Designing a minibinder against a sulfurtransferase

The target is a sulfurtransferase from a Gammaproteobacteria bacterium.

Target sequence: MHTKFGDLDVIEFDDEGFLKVPSQWNVEIATNTAKEKDIELSEAHWTVINAARSFYAKTGISPSMRPLIKIVESEDATIANSITLAQLFTPQVTRRVAQIAGIPKPSDCL

Starting binder sequence: SSRLKFFIKMAKDNIAFLKKELKKFEKMKGMDPEEKKKVKKVLEMEIVYNEAKLKKYEKELAQQ

Modelled complex:
Amino acid sequence: MHTKFGDLDVIEFDDEGFLKVPSQWNVEIATNTAKEKDIELSEAHWTVINAARSFYAKTGISPSMRPLIKIVESEDATIANSITLAQLFTPQVTRRVAQIAGIPKPSDCL
Amino acid sequence: SSRLKFFIKMAKDNIAFLKKELKKFEKMKGMDPEEKKKVKKVLEMEIVYNEAKLKKYEKELAQQ
Repeated sequence: MHTKFGDLDVIEFDDEGFLKVPSQWNVEIATNTAKEKDIELSEAHWTVINAARSFYAKTGISPSMRPLIKIVESEDATIANSITLAQLFTPQVTRRVAQIAGIPKPSDCL
Repeated sequence: SSRLKFFIKMAKDNIAFLKKELKKFEKMKGMDPEEKKKVKKVLEMEIVYNEAKLKKYEKELAQQ
């Protein structure tokens, strides 16, 4: 039982800032990723991040803007609008959400 | 392919939605002007991203 607990602790991001191994994601990684982007994670941020992760787990797709608003609406309608999301995730909503949530770059194909 | 056509429709739907949102936002009053400028840029960036994806999808469809 010598090295198996440490062998998967390398946390790597690609050159666009997306987590390479999604199963390694945790709250500390998300918080540090957000901080590097000058984002302090609030309760509203976490609502969005968790909604995006749930959507990805169910569909295999990182959400684009309209689906993201709809899935956030089911959790908290008061933040489920384009203006609030743009205030939370600068300079691009869906890209920042995916980077912080540890899900793939919002892609055009699966 | 039906998957590519689905993603083309999704990109078009996102663009139409975001353009409507931007028009409504531009008419909105009461927000700090610098904050409004920042939010507008974020929404515009999301539109640009979806427009680029749409063009990529359409090119891929035409090559099938």

The structures here are models, and every statement about binding is a prediction drawn from a computed interface, not a measurement.

How does a mutant with F7H and F25A in the binder's first helix and V42L in its second compare with the starting design, our initial reference? Predicted binding is far weaker. In the reference, Phe7 rests against the target's Asp108 and Leu110, Phe25 against its Ile83, and Val42 against its Ala86, Thr90 and Pro91. The mutant cannot be placed on the target with confidence, so its contacts are unknown. Shrinking the phenylalanines could cost nonpolar surface, and leucine could crowd the valine's site, but no single swap can be blamed.

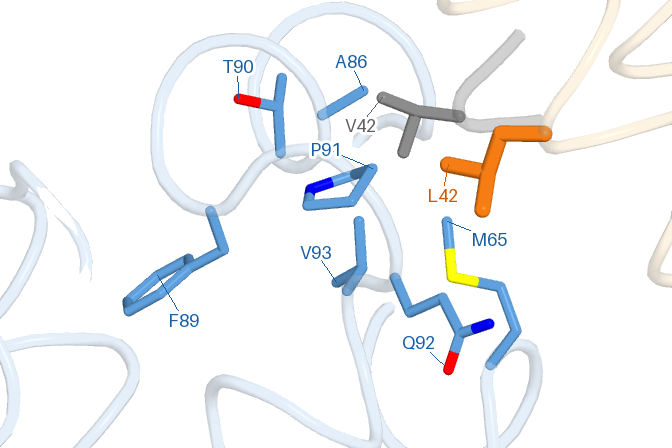
The V42L swap near the target's Ala86, Thr90 and Pro91, with the old side chain gray, the new one orange and target residues blue. In every panel, a dashed line is a polar contact in that particular model; the text follows the consensus of the predictions, so the two can differ.

What does Y49L, in the second helix, do by itself? Predicted affinity falls. The binder's Tyr49 lies against the target's Gln92 and hydrogen-bonds to the backbone of its Pro106. Leucine makes no lasting contact, and the binder's Leu43 also loses touch with the target's Ala86. A shorter side chain with no polar group seems poorly suited to this spot.

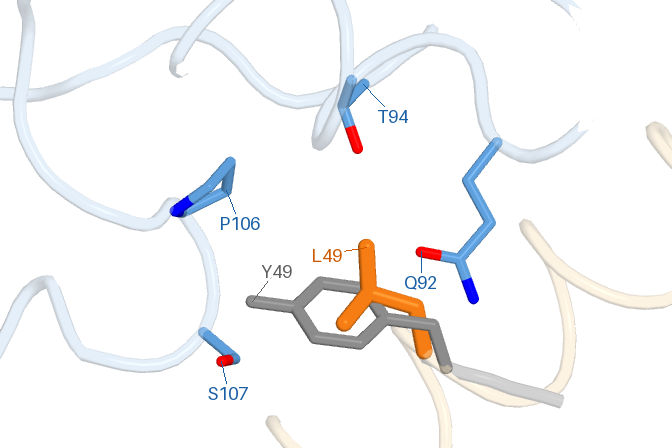
The Y49L swap, with the target's Gln92, Thr94, Pro106 and Ser107.

What if E35L, K56I and E60L replace three charged residues of the second helix with nonpolar ones? The mutant ranks much lower. The binder's Glu35 hydrogen-bonds to the target's Gln87, whereas leucine can only lean on it. Position 56 has no steady contact before or after, Leu60 merely grazes the target's Leu110, and the binder's Leu43 again leaves the target's Ala86. The added nonpolar surface apparently buys little, though the cost cannot be divided among the swaps.

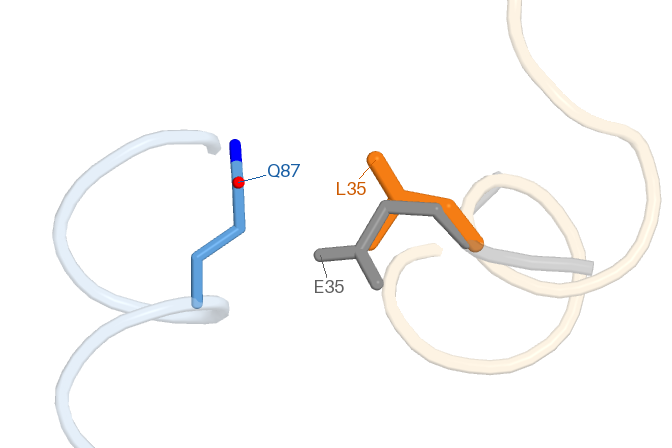
The E35L swap beside the target's Gln87.

How do E46D, Y49W and K56R fare together in the same helix? The predicted effect is strongly negative. In the reference, Glu46 sits against the target's Met65 and Thr94 and hydrogen-bonds to the backbone of Val93 and Thr94, as well as to the Thr94 side chain. The mutant has no reliable bound model. Aspartate, one carbon shorter, may fall short of those partners, but the bulkier Trp49 or the change at the previously unengaged position 56 could also contribute.

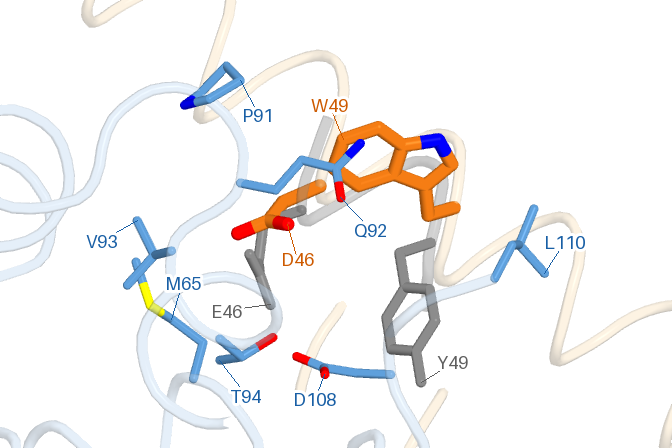
The Y49W and E46D swaps, with the target's Met65, Gln92, Val93 and Thr94.

What happens with E46W alone? Predicted affinity drops steeply. Again the model finds no convincing placement, and this time one swap is responsible. Tryptophan is much larger than glutamate and lacks its hydrogen-bond acceptors. The likely lesson is that the site at the target's Val93 and Thr94 calls for a slender side chain with a polar tip.

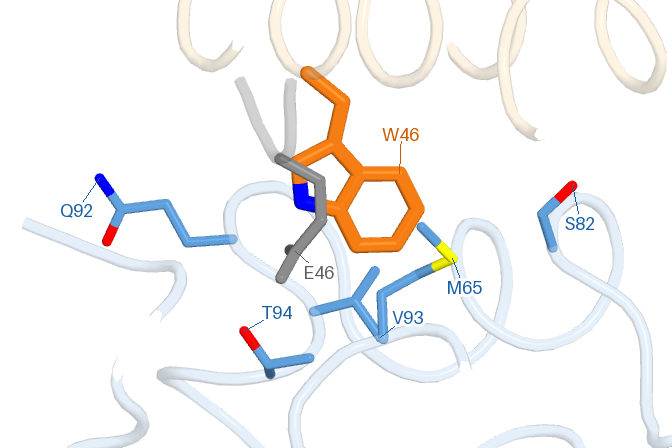
The E46W swap near the target's Met65, Val93 and Thr94.

And L43A, one turn earlier in that helix? This mutant is expected to be a far weaker binder. The binder's Leu43 fits against Ser82 and Ala86 on a target helix, and with alanine the binding mode becomes uncertain. Because those target residues are small, the binder probably has to supply the bulk that fills the space between the helices. Leucine may also help hold the binder's own fold together.

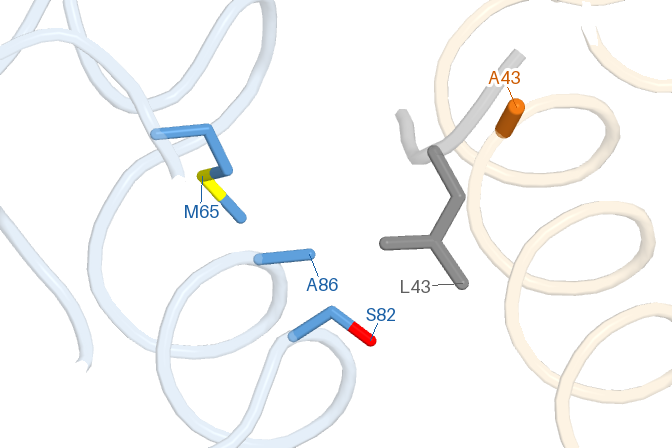
The L43A swap, with the target's Met65, Ser82 and Ala86.

What comes of replacing three methionines, with M10W in the first helix, M31L in the loop and M45W in the second helix? The mutant ranks lower. Trp10 reaches the target's Ile61 and Pro67, where methionine had no steady contact, and Trp45 settles on the target's Gln92, which methionine only brushed. Leu31 gives up a faint touch on the target's Ile83 and Gln87. Elsewhere, the binder's Lys38 gains the target's Thr90, its Val39 moves from Gln87 to Ala86, and its Leu43 loses both Ser82 and Ala86. The new contacts may come at the price of unseating that leucine, though the responsible swap is unknown.

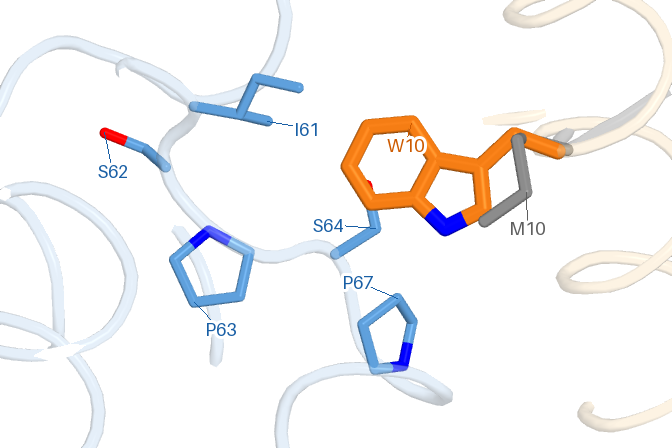
The M10W swap near the target's Ile61 and Pro67.

What does N14D do in the first helix? Predicted binding is stronger, and this mutant becomes the reference. The binder's Asn14 hydrogen-bonds to the target's Ser64 and to the backbone of Arg66. Aspartate keeps those bonds and adds the backbone of Met65. These residues lie at the start of a target helix, where exposed backbone NH groups welcome a negative charge, so aspartate plausibly caps it better. The gain comes even though the binder's Tyr49 loses its bond to the target's Pro106.

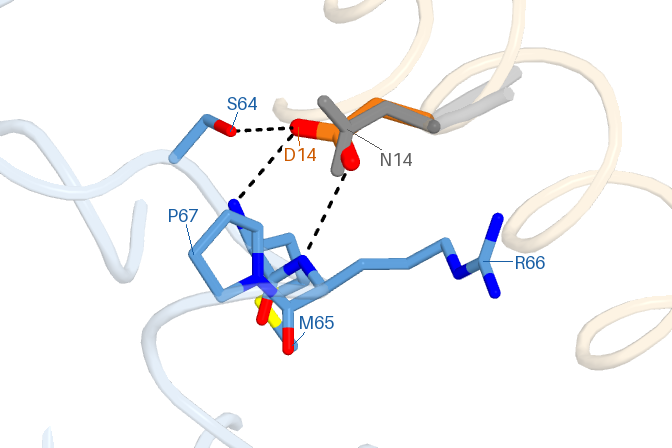
The N14D swap, with the target's Ser64, Met65 and Arg66.

With Asp14 in place, what is the effect of M45N in the second helix? Predicted affinity rises, and the swap joins the reference. The binder's Met45 had come to rest on the target's Gln92. Asparagine keeps that contact and hydrogen-bonds to the backbone of the target's Pro91, while the binder's Val42 now reaches Gln92 too. An amide can donate a hydrogen to a backbone carbonyl, as methionine cannot, which may explain its advantage on this loop.

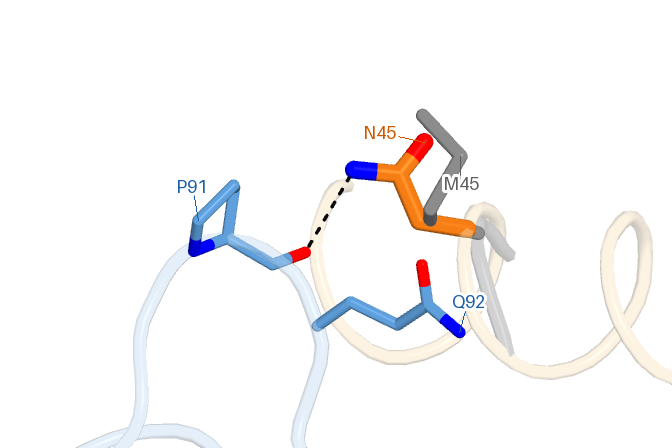
The M45N swap beside the target's Pro91 and Gln92.

How does the second helix respond to E46L, K56N and Y57F? Predicted binding weakens sharply. The binder's Leu46 touches the target's Met65 and Val93 but makes none of glutamate's hydrogen bonds. Asn56 loses a slight contact with the target's Asp108, and Phe57 loses tyrosine's contact with its Leu110. The binder's Asp14 gains packing on the target's Met65, but its Leu18 loses that partner and its Val42 parts from Thr90 and Gln92. Given E46W, position 46 is a reasonable suspect, although this mutant does not isolate it.

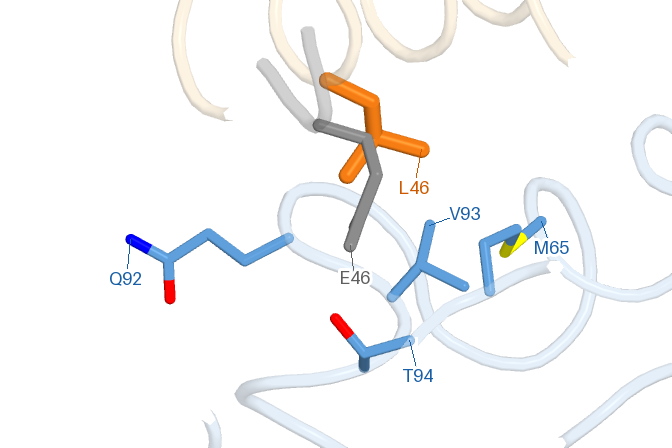
The E46L swap, with the target's Met65, Val93 and Thr94.

What about V42E, also in the second helix? The mutant ranks far below the reference. The binder's Val42 nestles among the target's Ala86, Thr90, Pro91 and Gln92. Glutamate keeps Ala86 and Pro91 and bonds to the Gln92 backbone, but loses Thr90. The binder's Asp14 and Asn45 also lose their recently gained backbone bonds, and its Val39 leaves the target's Gln87, while its Met10 picks up Ile61. A long, charged side chain in this snug site probably shifts the binder, at a cost the new hydrogen bond cannot repay.

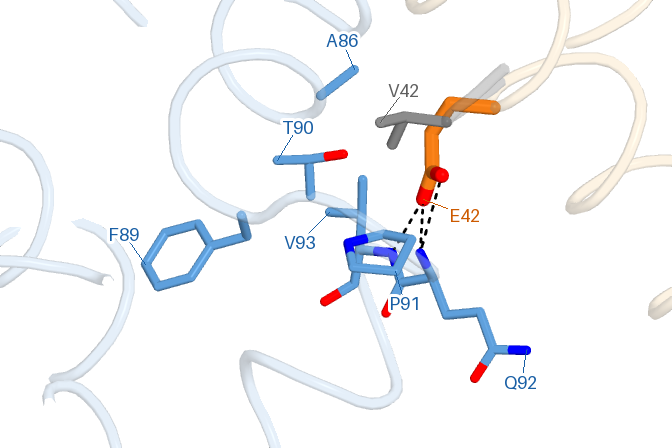
The V42E swap near the target's Ala86, Thr90, Pro91 and Gln92.

Does D13E, in the first helix, make a difference? Predicted affinity is essentially unchanged, and the reference keeps Asp13. Aspartate only skims the target's Arg66, while the longer glutamate forms a salt bridge with it. Exposed salt bridges often add little because water competes for both charges, and that may be the case here.

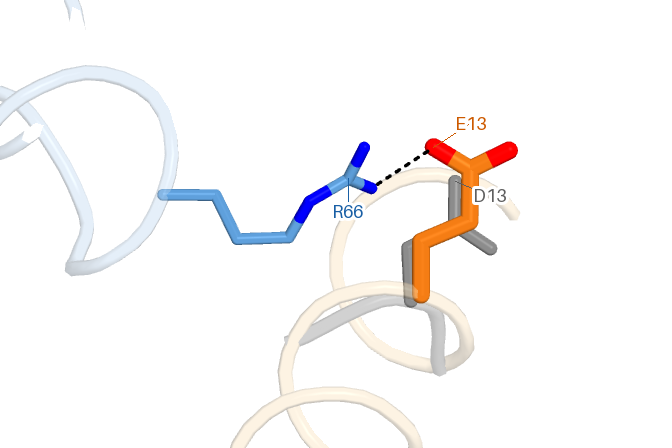
The D13E swap beside the target's Arg66.

What follows from Y49Q, N50D and K53A along the second helix? The predicted effect is positive, and all three swaps enter the reference. The binder's Tyr49 had been lying against the target's Gln92 and Pro106. Glutamine stays on Gln92 and hydrogen-bonds to both it and Thr94. Asp50 lightly touches the target's Ser64, where asparagine had no steady partner, and Ala53 keeps lysine's contact with the target's Ser107. The binder's Leu4 and Asp14 also gain packing on the target's Leu110 and Met65, respectively. Glutamine's polar tip offers what Leu49 lacked, but the credit belongs to the set.

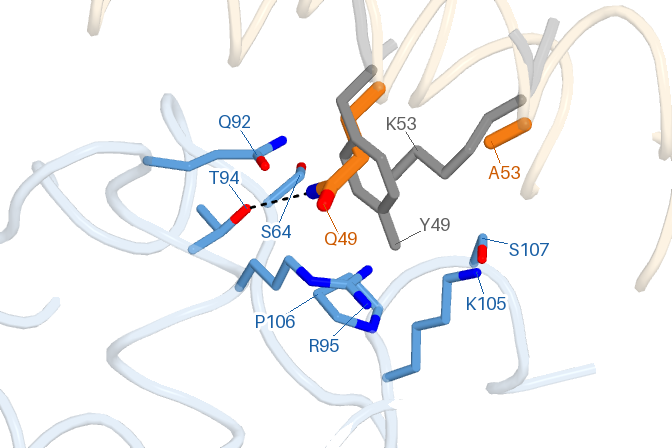
The Y49Q and K53A swaps, with the target's Gln92, Thr94, Pro106 and Ser107.

Where does Y57K, late in the second helix, rank? It comes out about level, so Tyr57 stays. Tyrosine lies against the target's Ser107 and Leu110 and bonds to the Ser107 backbone, whereas lysine bonds to the backbone of Cys109. The binder's Phe7 trades the target's Leu110 for Pro106, and its Phe6 and Met10 gain the target's Phe55. Its Arg3 loses a bond to the target's Cys109, and its Glu46 loses contact with Met65. The target's tail seems to allow different arrangements of similar merit.

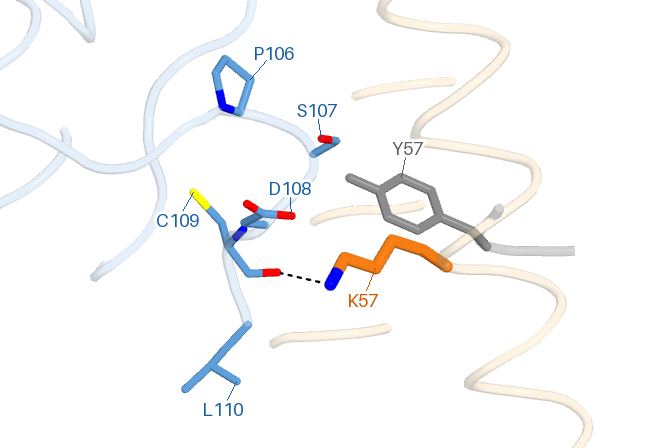
The Y57K swap, with the target's Ser107, Cys109 and Leu110.

What does E46Q do in the middle of that helix? Predicted binding holds steady, and the reference retains Glu46. Glutamine reproduces the packing on the target's Met65 and Thr94 and the hydrogen bonds to Val93 and Thr94. Set beside the other swaps at this position, that suggests reach and hydrogen bonding matter more than charge.

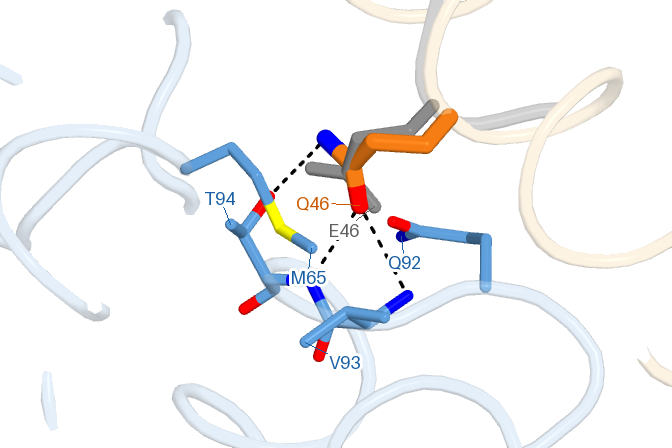
The E46Q swap, with the target's Met65, Val93 and Thr94.

How does the first helix take E21P? The mutant is expected to be a much weaker binder. The binder's Glu21 lies against the target's Ser82 and hydrogen-bonds to it, while proline scarcely reaches it. The binder's Met28, in the following loop, also loses the target's Ile83. Proline lacks the backbone NH that a helix relies on, so distortion of the helix may add to the cost of the lost bond.

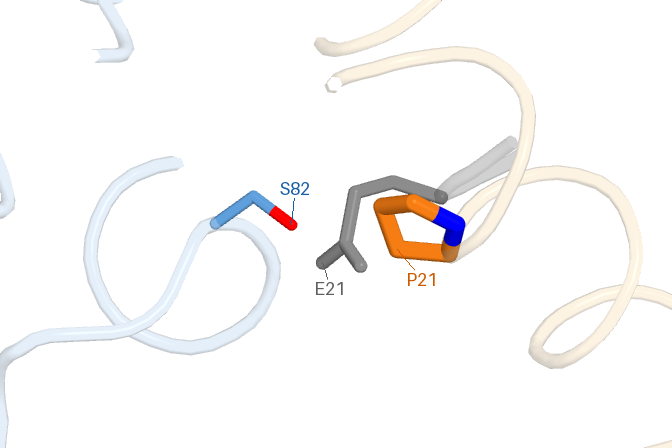
The E21P swap beside the target's Ser82.

The best design overall carries N14D, M45N, Y49Q, N50D and K53A. It ranks far above the start, and its interface is predicted with confidence.

Final binder sequence: SSRLKFFIKMAKDDIAFLKKELKKFEKMKGMDPEEKKKVKKVLENEIVQDEAALKKYEKELAQQ

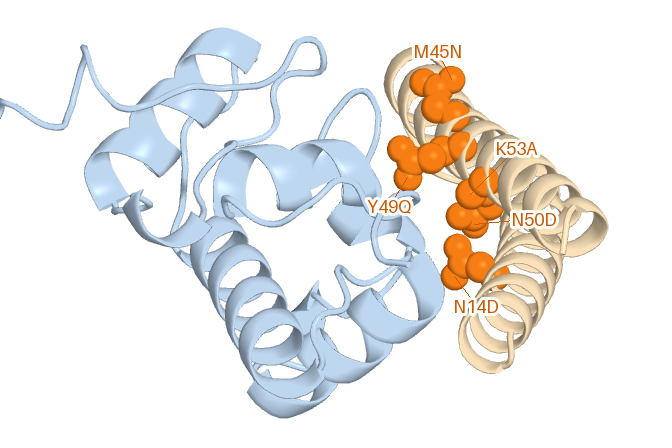
The whole final complex, with the target pale blue, the binder pale orange and the side chains that differ from the start as orange spheres.

The predictions favor a binder whose polar side chains meet the target's exposed backbone: aspartate at 14 for the target's Ser64 to Arg66, asparagine at 45 for its Pro91, and glutamate or glutamine at 46 for its Val93 and Thr94. Glutamine at 49, bonding to the target's Gln92 and Thr94, is favored in company with the binder's Asp50 and Ala53. Beside these, the models prefer a compact valine at 42 and a full leucine at 43 against the target's Ala86 and its neighbors, with glutamate at 21 facing its Ser82. The binder's Phe7, Phe17, Leu18 and Phe25 supply further nonpolar contact, though none is tested alone.

Binder positions 13 and 57 tolerate the alternatives tried. The predictions argue against charge at 42, a cut to alanine at 43, a bulky ring at 46, leucine at 49 and proline at 21, and against adding nonpolar surface at the expense of existing hydrogen bonds or packing.